# A minibinder against a Pasteurellaceae HEPN-like nuclease

The target was a MAE_28990/MAE_18760 family HEPN-like nuclease from Pasteurellaceae.

Target sequence: MNLLEQEFYDKLEAANLFFDEIIINHKKVIHCTILKSSMVLMLYNISESTIRKILEYIHDDLSSFKMQELSEKLNSNFLKYNNESYFPTFKFFVKNKKGSLFSGNVDSRRICQELKKYGINITLPEGKEYLLKIKTLRNNLAHGNLSFKDATRNTTNNELLSWMKAIQAVFEQVIFEVKNFIKNKMYLDKSLP

Starting binder sequence: SDQEEADQLAELAELLLKIIDNGDEDAKRRFAEAFPKASPEVRAIRKVIGAFFEMPAELFIDG

Predicted structure:
Amino acid sequence: MNLLEQEFYDKLEAANLFFDEIIINHKKVIHCTILKSSMVLMLYNISESTIRKILEYIHDDLSSFKMQELSEKLNSNFLKYNNESYFPTFKFFVKNKKGSLFSGNVDSRRICQELKKYGINITLPEGKEYLLKIKTLRNNLAHGNLSFKDATRNTTNNELLSWMKAIQAVFEQVIFEVKNFIKNKMYLDKSLP
Amino acid sequence: SDQEEADQLAELAELLLKIIDNGDEDAKRRFAEAFPKASPEVRAIRKVIGAFFEMPAELFIDG
């Protein structure tokens, strides 16, 4: 857990440096929207990479358990991915899953849906809706629907700052709840002593 | 020129997208090697974005 938290905060710090040193100080209008679009890509990457690493941590921590030791919720969603009756490692799960895990689809709704599969029911903080705006802009850039110059034409510096703070608040809550899930052994079958 | 720098920044953003989408090591290498004779401002921007992906400073080709 400490390594993924360190990586999360390191990426947030790097994005904040880009905002403070590059976005805020930049004077050439023709460059400004391209730079804002690059920040959107960085912010989306923080979201997708962090949730991916959180799921990796959960899978690899639980991979020492047989499915029969685990909660009904985990059996309902992961029994078909079992590895010789064990809960799958993240690598095994991703290898046997059809398609990519997220494919550019990470927002607050998707984060809550993924965690619910593990029995982690989370209420996300104010600002969680901004993750959808980040995802939408990232997808328009990735699909070529909008150019780097045009995608963020209506995005202000204050909005980018608010989006970065929302990512921090959302994932701080996610990390807290995942830590509680692991610490309190909420993954175990309730019928076991 | 300002337009030439904008074109360079857009190409860097395209490489950034490839790095983010695929974990593309070739895209990381191309990002570090891109535009070694660009203005100090473009080269500084490249370095700050590289720090986001934990790219060592020695990967960047300047001059």

All structures and binding effects described here were computed, and none was tested by experiment.

## Helix 3 and its hydrophobic contacts

The first variant carried Phe53His, in helix 3 of the binder, where the phenylalanine only grazed target Asn45. The mutation was predicted to weaken binding greatly, and the starting design remained the parent. The variant could not be placed reliably on the target. So marginal a contact hardly explains this, but the hydrophobic ring may have supported the binder's own fold.

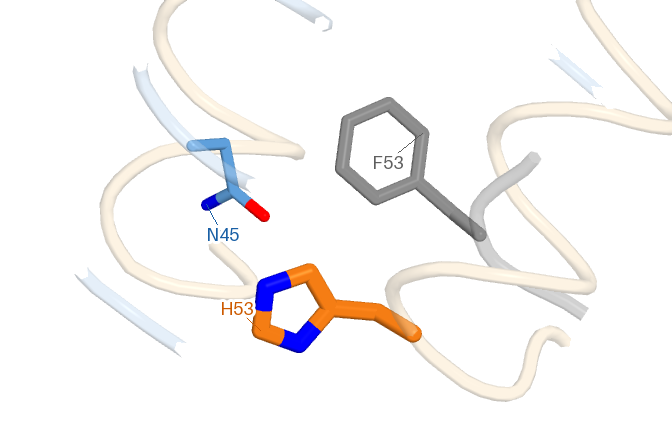
Phe53His beside target Asn45, with the old side chain in gray, the new one in orange and the target in blue. These views use one predicted model apiece and draw its polar contacts as dashes; the text goes by what most predictions agree on, which may be fewer bonds.

Val48Ile enlarged a helix 3 residue that lay against target Leu17, Phe18 and Ile22. In a word, the predicted effect was neutral, and the parent was kept. Isoleucine held on to Phe18 and Ile22 but lost Leu17, so its extra carbon apparently added nothing useful on this hydrophobic patch.

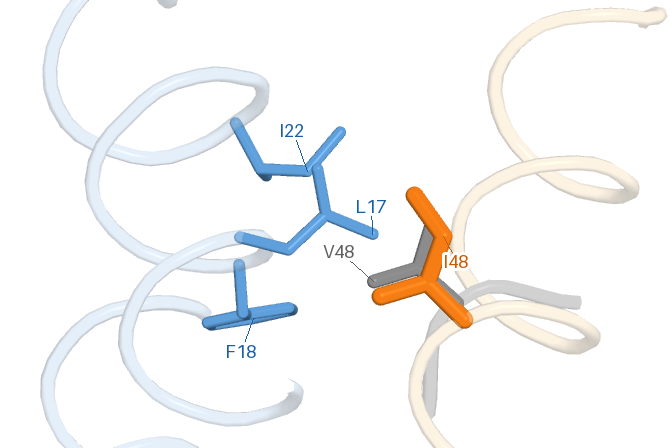
Val48Ile with target Leu17, Phe18 and Ile22.

## The interface rim and helix 2

Glu14Asp and Glu41Asp shortened two acidic side chains together. Glu14, in helix 1, rested on target Phe148, while Glu41, in helix 3, hydrogen-bonded to target His26 and formed a salt bridge with target Lys28. The computed verdict on binding was steady, and neither mutation was kept. Asp14 still reached Phe148, but Asp41 only brushed Lys28, which suggests that the polar bonds of Glu41 were worth little. Such bonds often gain little over bonds to water.

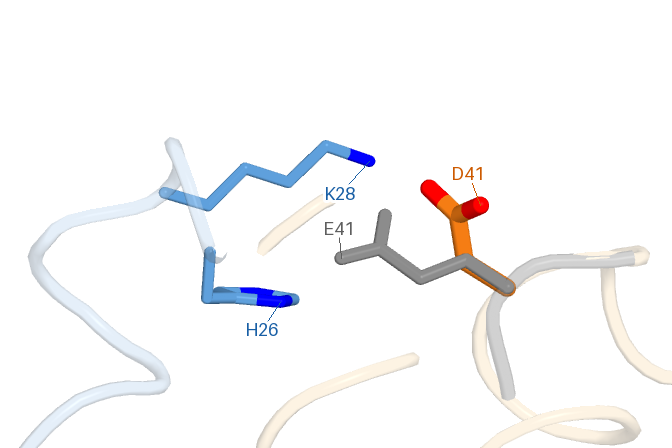
Glu41Asp with target His26 and Lys28.

Ala32Lys changed a helix 2 residue that had no lasting contact with the target. It was predicted to strengthen binding, and this variant became the parent. The lysine stayed clear of the target too, although binder Leu16 now reached target Met42. Any benefit was presumably indirect, perhaps through the arrangement of the binder's helices.

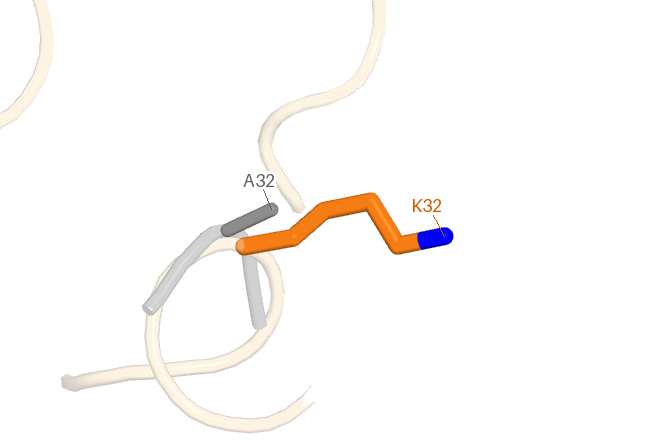
Ala32Lys, with no target residue near enough to be drawn.

## Helix 1 and the target's helical face

Leu9Lys and Asp21Asn both altered helix 1. Leu9 had nestled against target His31 and Leu35, and Asp21 had formed a salt bridge with target Arg138. The prediction came out far worse, so the parent stood. No dependable binding mode emerged. Placing a charge in a hydrophobic contact could have been costly, as could neutralizing the partner of an arginine, and the pair did not separate these possibilities.

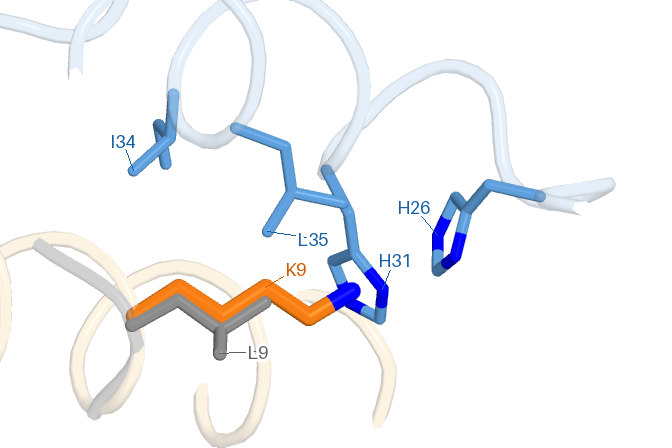
Leu9Lys, superimposed on the parent's pose, with target His26, His31, Ile34 and Leu35.

The next variant combined Ala6Lys, at a residue touching target Ile30, with Val48Gln, at the valine on target Leu17, Phe18 and Ile22. Modeled binding was essentially unchanged, and the parent was retained. Lys6 stretched to target Ile34 and Lys149, bringing like charges together, while Gln48 only skimmed Phe18 and Ile22. Binder Leu9 and Leu17 picked up hydrophobic contacts, so gains may have offset losses.

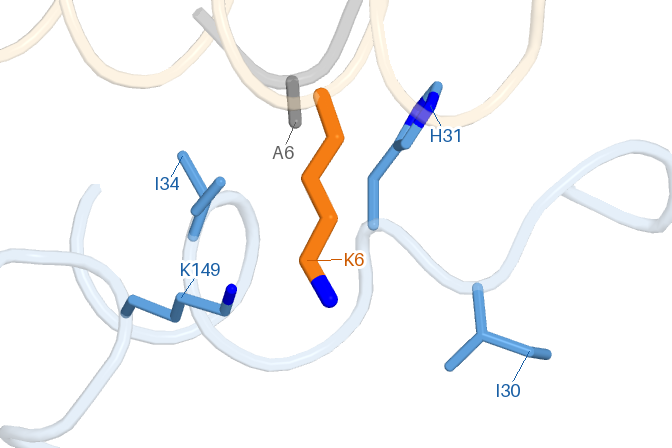
Ala6Lys with target Ile30, His31, Ile34 and Lys149.

## The aromatic end of helix 3

Phe53His was tried again, now in the parent carrying Lys32, where Phe53 had no persistent target contact. Predicted binding worsened sharply, and the mutation was dropped. His53 just reached target Asn45, but the binder's Ala10, Leu16 and Val48 lost their respective contacts with target Ile34, Met42 and Leu17. These scattered losses fit the idea that Phe53 helped hold the binding face in shape.

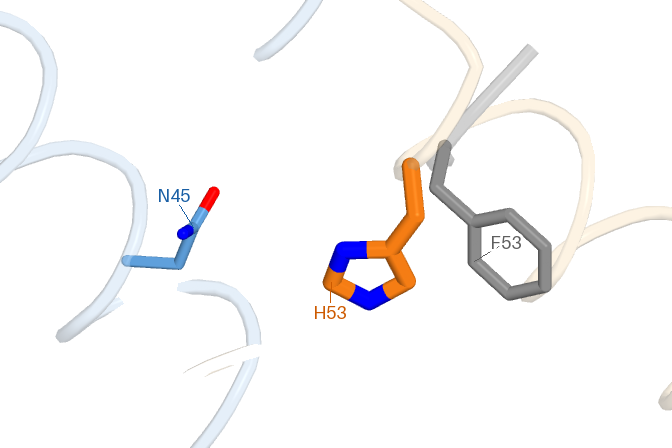
Phe53His in the Lys32 background, beside target Asn45.

Phe52Gln replaced the neighboring ring, which sat among target Lys11, Ala14, Met42, Asn45 and Ile46. The predicted result was far worse, and phenylalanine stayed. Glutamine still touched Lys11 and Met42, and the residue hydrogen-bonded to the Met42 backbone and, through its own backbone, to Asn45. However, it lost Ala14 and Ile46, and binder Leu16 came away from target Ser38, Leu41 and Met42. Hydrogen bonds seemingly could not replace a large ring filling a mostly nonpolar pocket.

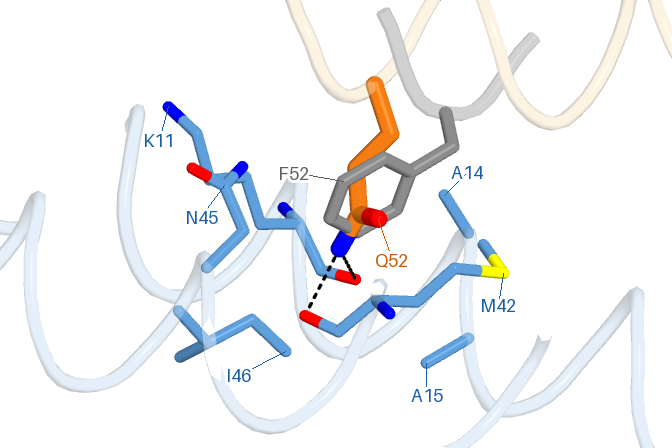
Phe52Gln with target Lys11, Ala14, Ala15, Met42, Asn45 and Ile46.

## Helix 1 along the target's Ile30 and Phe148

Ala6Ser added a hydroxyl to the small side chain facing target Ile30. The modeled verdict was weaker binding, and the parent carried on. Serine still touched Ile30, but binder Leu9 lost target Leu35 and binder Ala10 lost target Ile34. Serine favors a helix less than alanine does, which may have loosened this stretch.

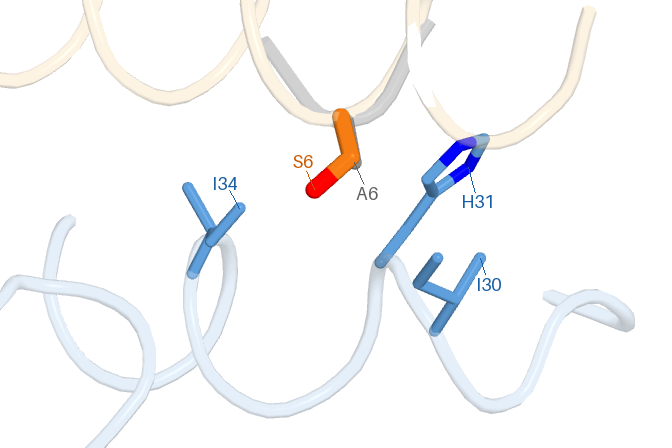
Ala6Ser with target Ile30, His31 and Ile34.

Asp2Glu lengthened a residue that formed a salt bridge with target Lys28 and a backbone hydrogen bond to target His31. It left predicted binding about where it was and was not adopted. Glu2 kept the hydrogen bond and still leaned on Lys28, but without the salt bridge, implying that this ion pair contributed little.

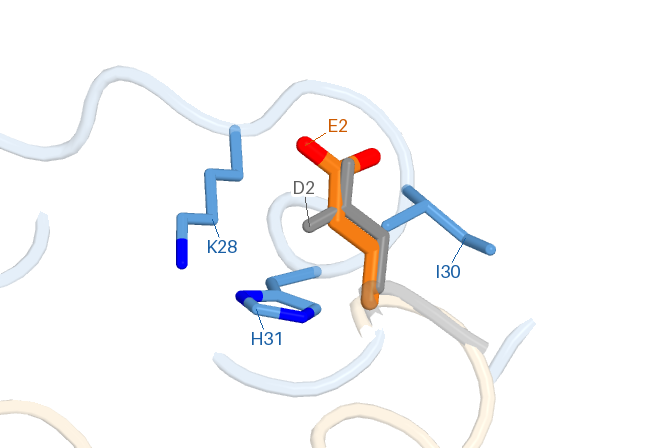
Asp2Glu with target Lys28, Ile30 and His31.

Ala6Asp and Ala13Leu replaced the alanines facing target Ile30 and Phe148, respectively. Summed up briefly, the prediction was far worse, and both were discarded. Asp6 kept Ile30 and hydrogen-bonded to target His31, and Leu13 still met Phe148, but binder Ala10 and Leu16 lost target Ile34 and Ser38. Aspartate is a poor helix former and leucine may have been too bulky, so either could have been responsible.

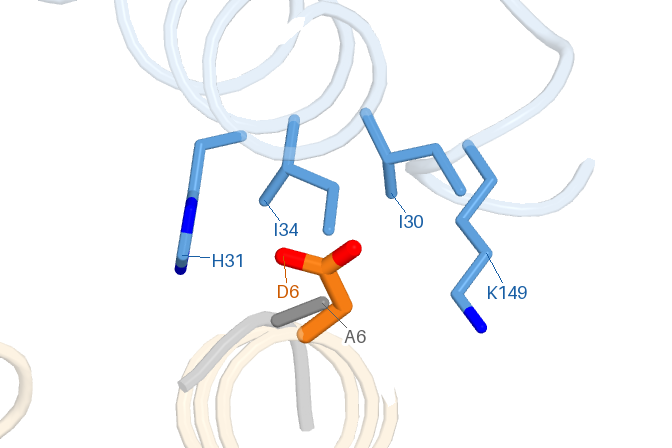
Ala6Asp with target Ile30, His31, Ile34 and Lys149.

Ala6Tyr, again opposite target Ile30, came with Ala44Arg, at a helix 3 position without regular target contact. By computation, binding held steady, so the parent did not change. Tyr6 spread across target Ile30, His31, Ile34 and Lys149, and Arg44 grazed target Ile22. Meanwhile binder Leu9 lost target Leu35, and binder Leu16 lost target Ser38 and Leu41. The variant appeared to trade contacts along the helix for others near its tip.

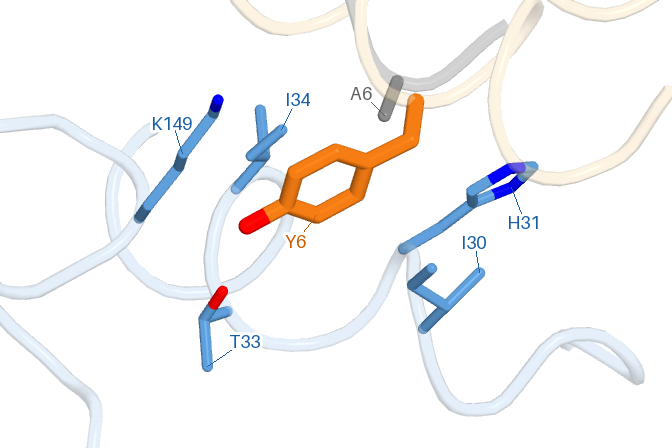
Ala6Tyr with target Ile30, His31, Thr33, Ile34 and Lys149.

Gln3Met made another neighbor of target Ile30 more hydrophobic. It was predicted to make no real difference to binding and was set aside. Methionine touched Ile30 as glutamine had, and binder Asp7 gained a salt bridge with target Lys149. This edge of the interface was probably too exposed to reward a nonpolar side chain.

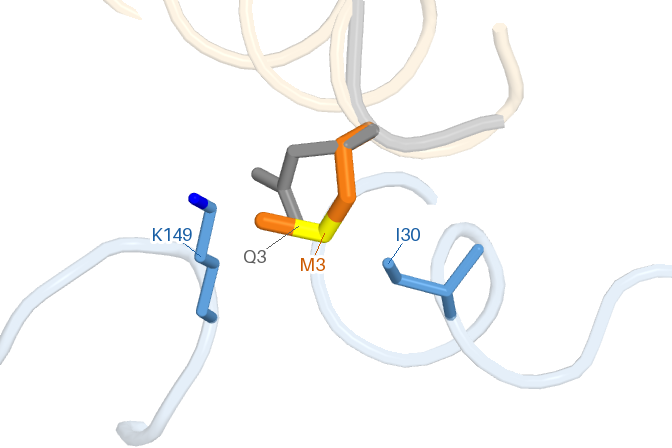
Gln3Met with target Ile30 and Lys149.

Ala6Gly removed the methyl group facing target Ile30, and the accompanying Ile20Gln replaced a residue lying against target Leu41 and Asn45. In a word, the predicted outcome was worse, and the parent stayed. Gly6 made only a backbone hydrogen bond to target His31, Gln20 scarcely reached Asn45, and binder Leu16 lost target Ser38, Leu41 and Met42. A more flexible helix, the loss of nonpolar surface, or both could account for this.

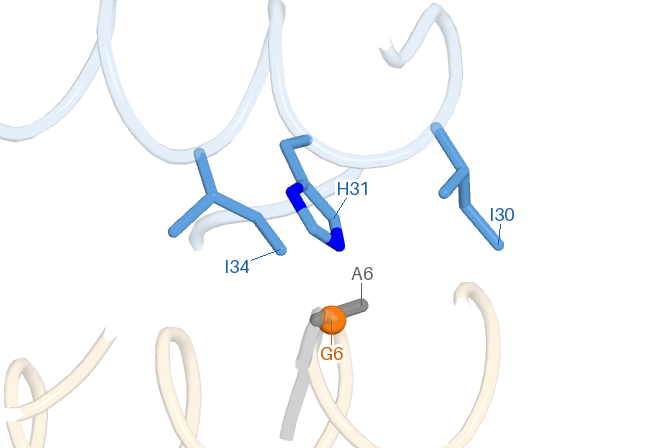
Ala6Gly with target Ile30, His31 and Ile34.

## The flanks of helix 3 and the middle of helix 1

Glu41Asp returned, this time with Glu54Gly. Glu41 had bonded to target His26 and Lys28, whereas Glu54, in the loop after helix 3, sat close to the like charge of target Asp10. The verdict was improved predicted binding, and this variant became the parent. Neither new residue made a lasting target contact. Relief of repulsion from Asp10 is a plausible reason, especially as Glu41Asp had earlier been part of a neutral pair, but Glu54Gly was never tried alone.

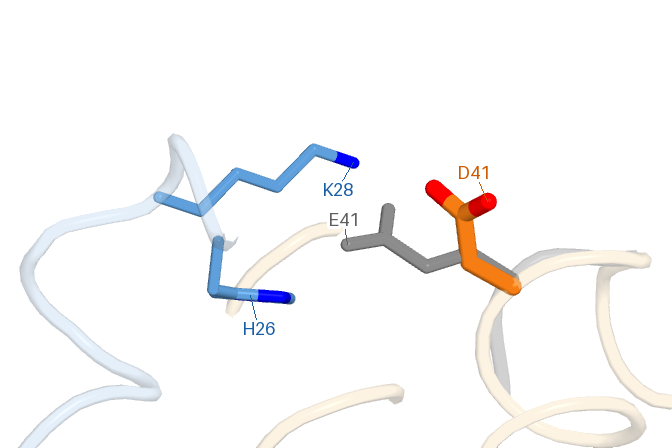
Glu41Asp, in the variant that also carried Glu54Gly, with target His26 and Lys28.

Ala13Lys put a long, charged side chain where alanine touched target Phe148. It was predicted to weaken binding severely, and the parent was kept. No trustworthy bound structure was obtained. Taken with the earlier Leu13 variant, this suggests little room at this position, and burying a charge would have added to the cost.

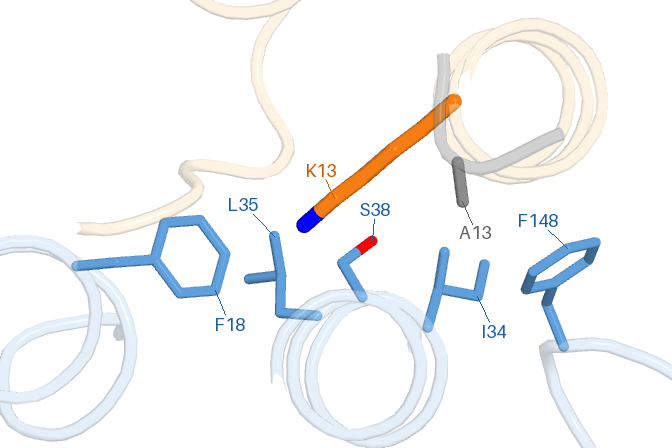
Ala13Lys, superimposed on the parent's pose, with target Phe18, Ile34, Leu35, Ser38 and Phe148.

## What the target wants from a binder

The best design carried Ala32Lys, Glu41Asp and Glu54Gly. Its interface was modeled with confidence, and its predicted binding was far better than that of the starting design.

Final binder sequence: SDQEEADQLAELAELLLKIIDNGDEDAKRRFKEAFPKASPDVRAIRKVIGAFFGMPAELFIDG

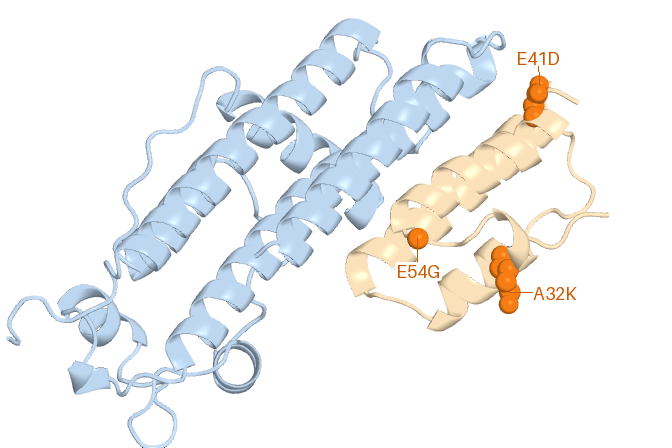
The final complex, with the target in pale blue, the binder in pale orange and the side chains that differ from the start as orange spheres.

The predictions favored a largely hydrophobic face built from helices 1 and 3. The clearest preferences were for the binder's Phe52, in the pocket around target Ala14, Met42 and Ile46, and for Phe53 beside it, despite its scant target contact. Binder Leu9, Leu16, Leu17 and Ile20 lay along target Leu35, Leu41, Met42 and Ala142, while binder Ile45, Val48 and Ile49 covered target Phe18 and Ile22. Of these, Leu16, Leu17, Ile45 and Ile49 were never mutated, and Val48 tolerated substitution.

The models also favored a small residue at binder position 13, with alanine at position 6 unbeaten by larger side chains. Binder Asp21 seemed worth keeping opposite target Arg138, although it was only changed together with Leu9. Salt bridges from binder positions 2 and 41 to target Lys28 appeared dispensable, while Lys32 helped from outside the interface.

The predictions argued against polar replacements for the two phenylalanines, bulk or charge at position 13, and serine at position 6. Less certainly, because the mutations came in pairs, they disfavored glycine or aspartate at position 6, polar residues at positions 9 and 20, and an acidic side chain near target Asp10.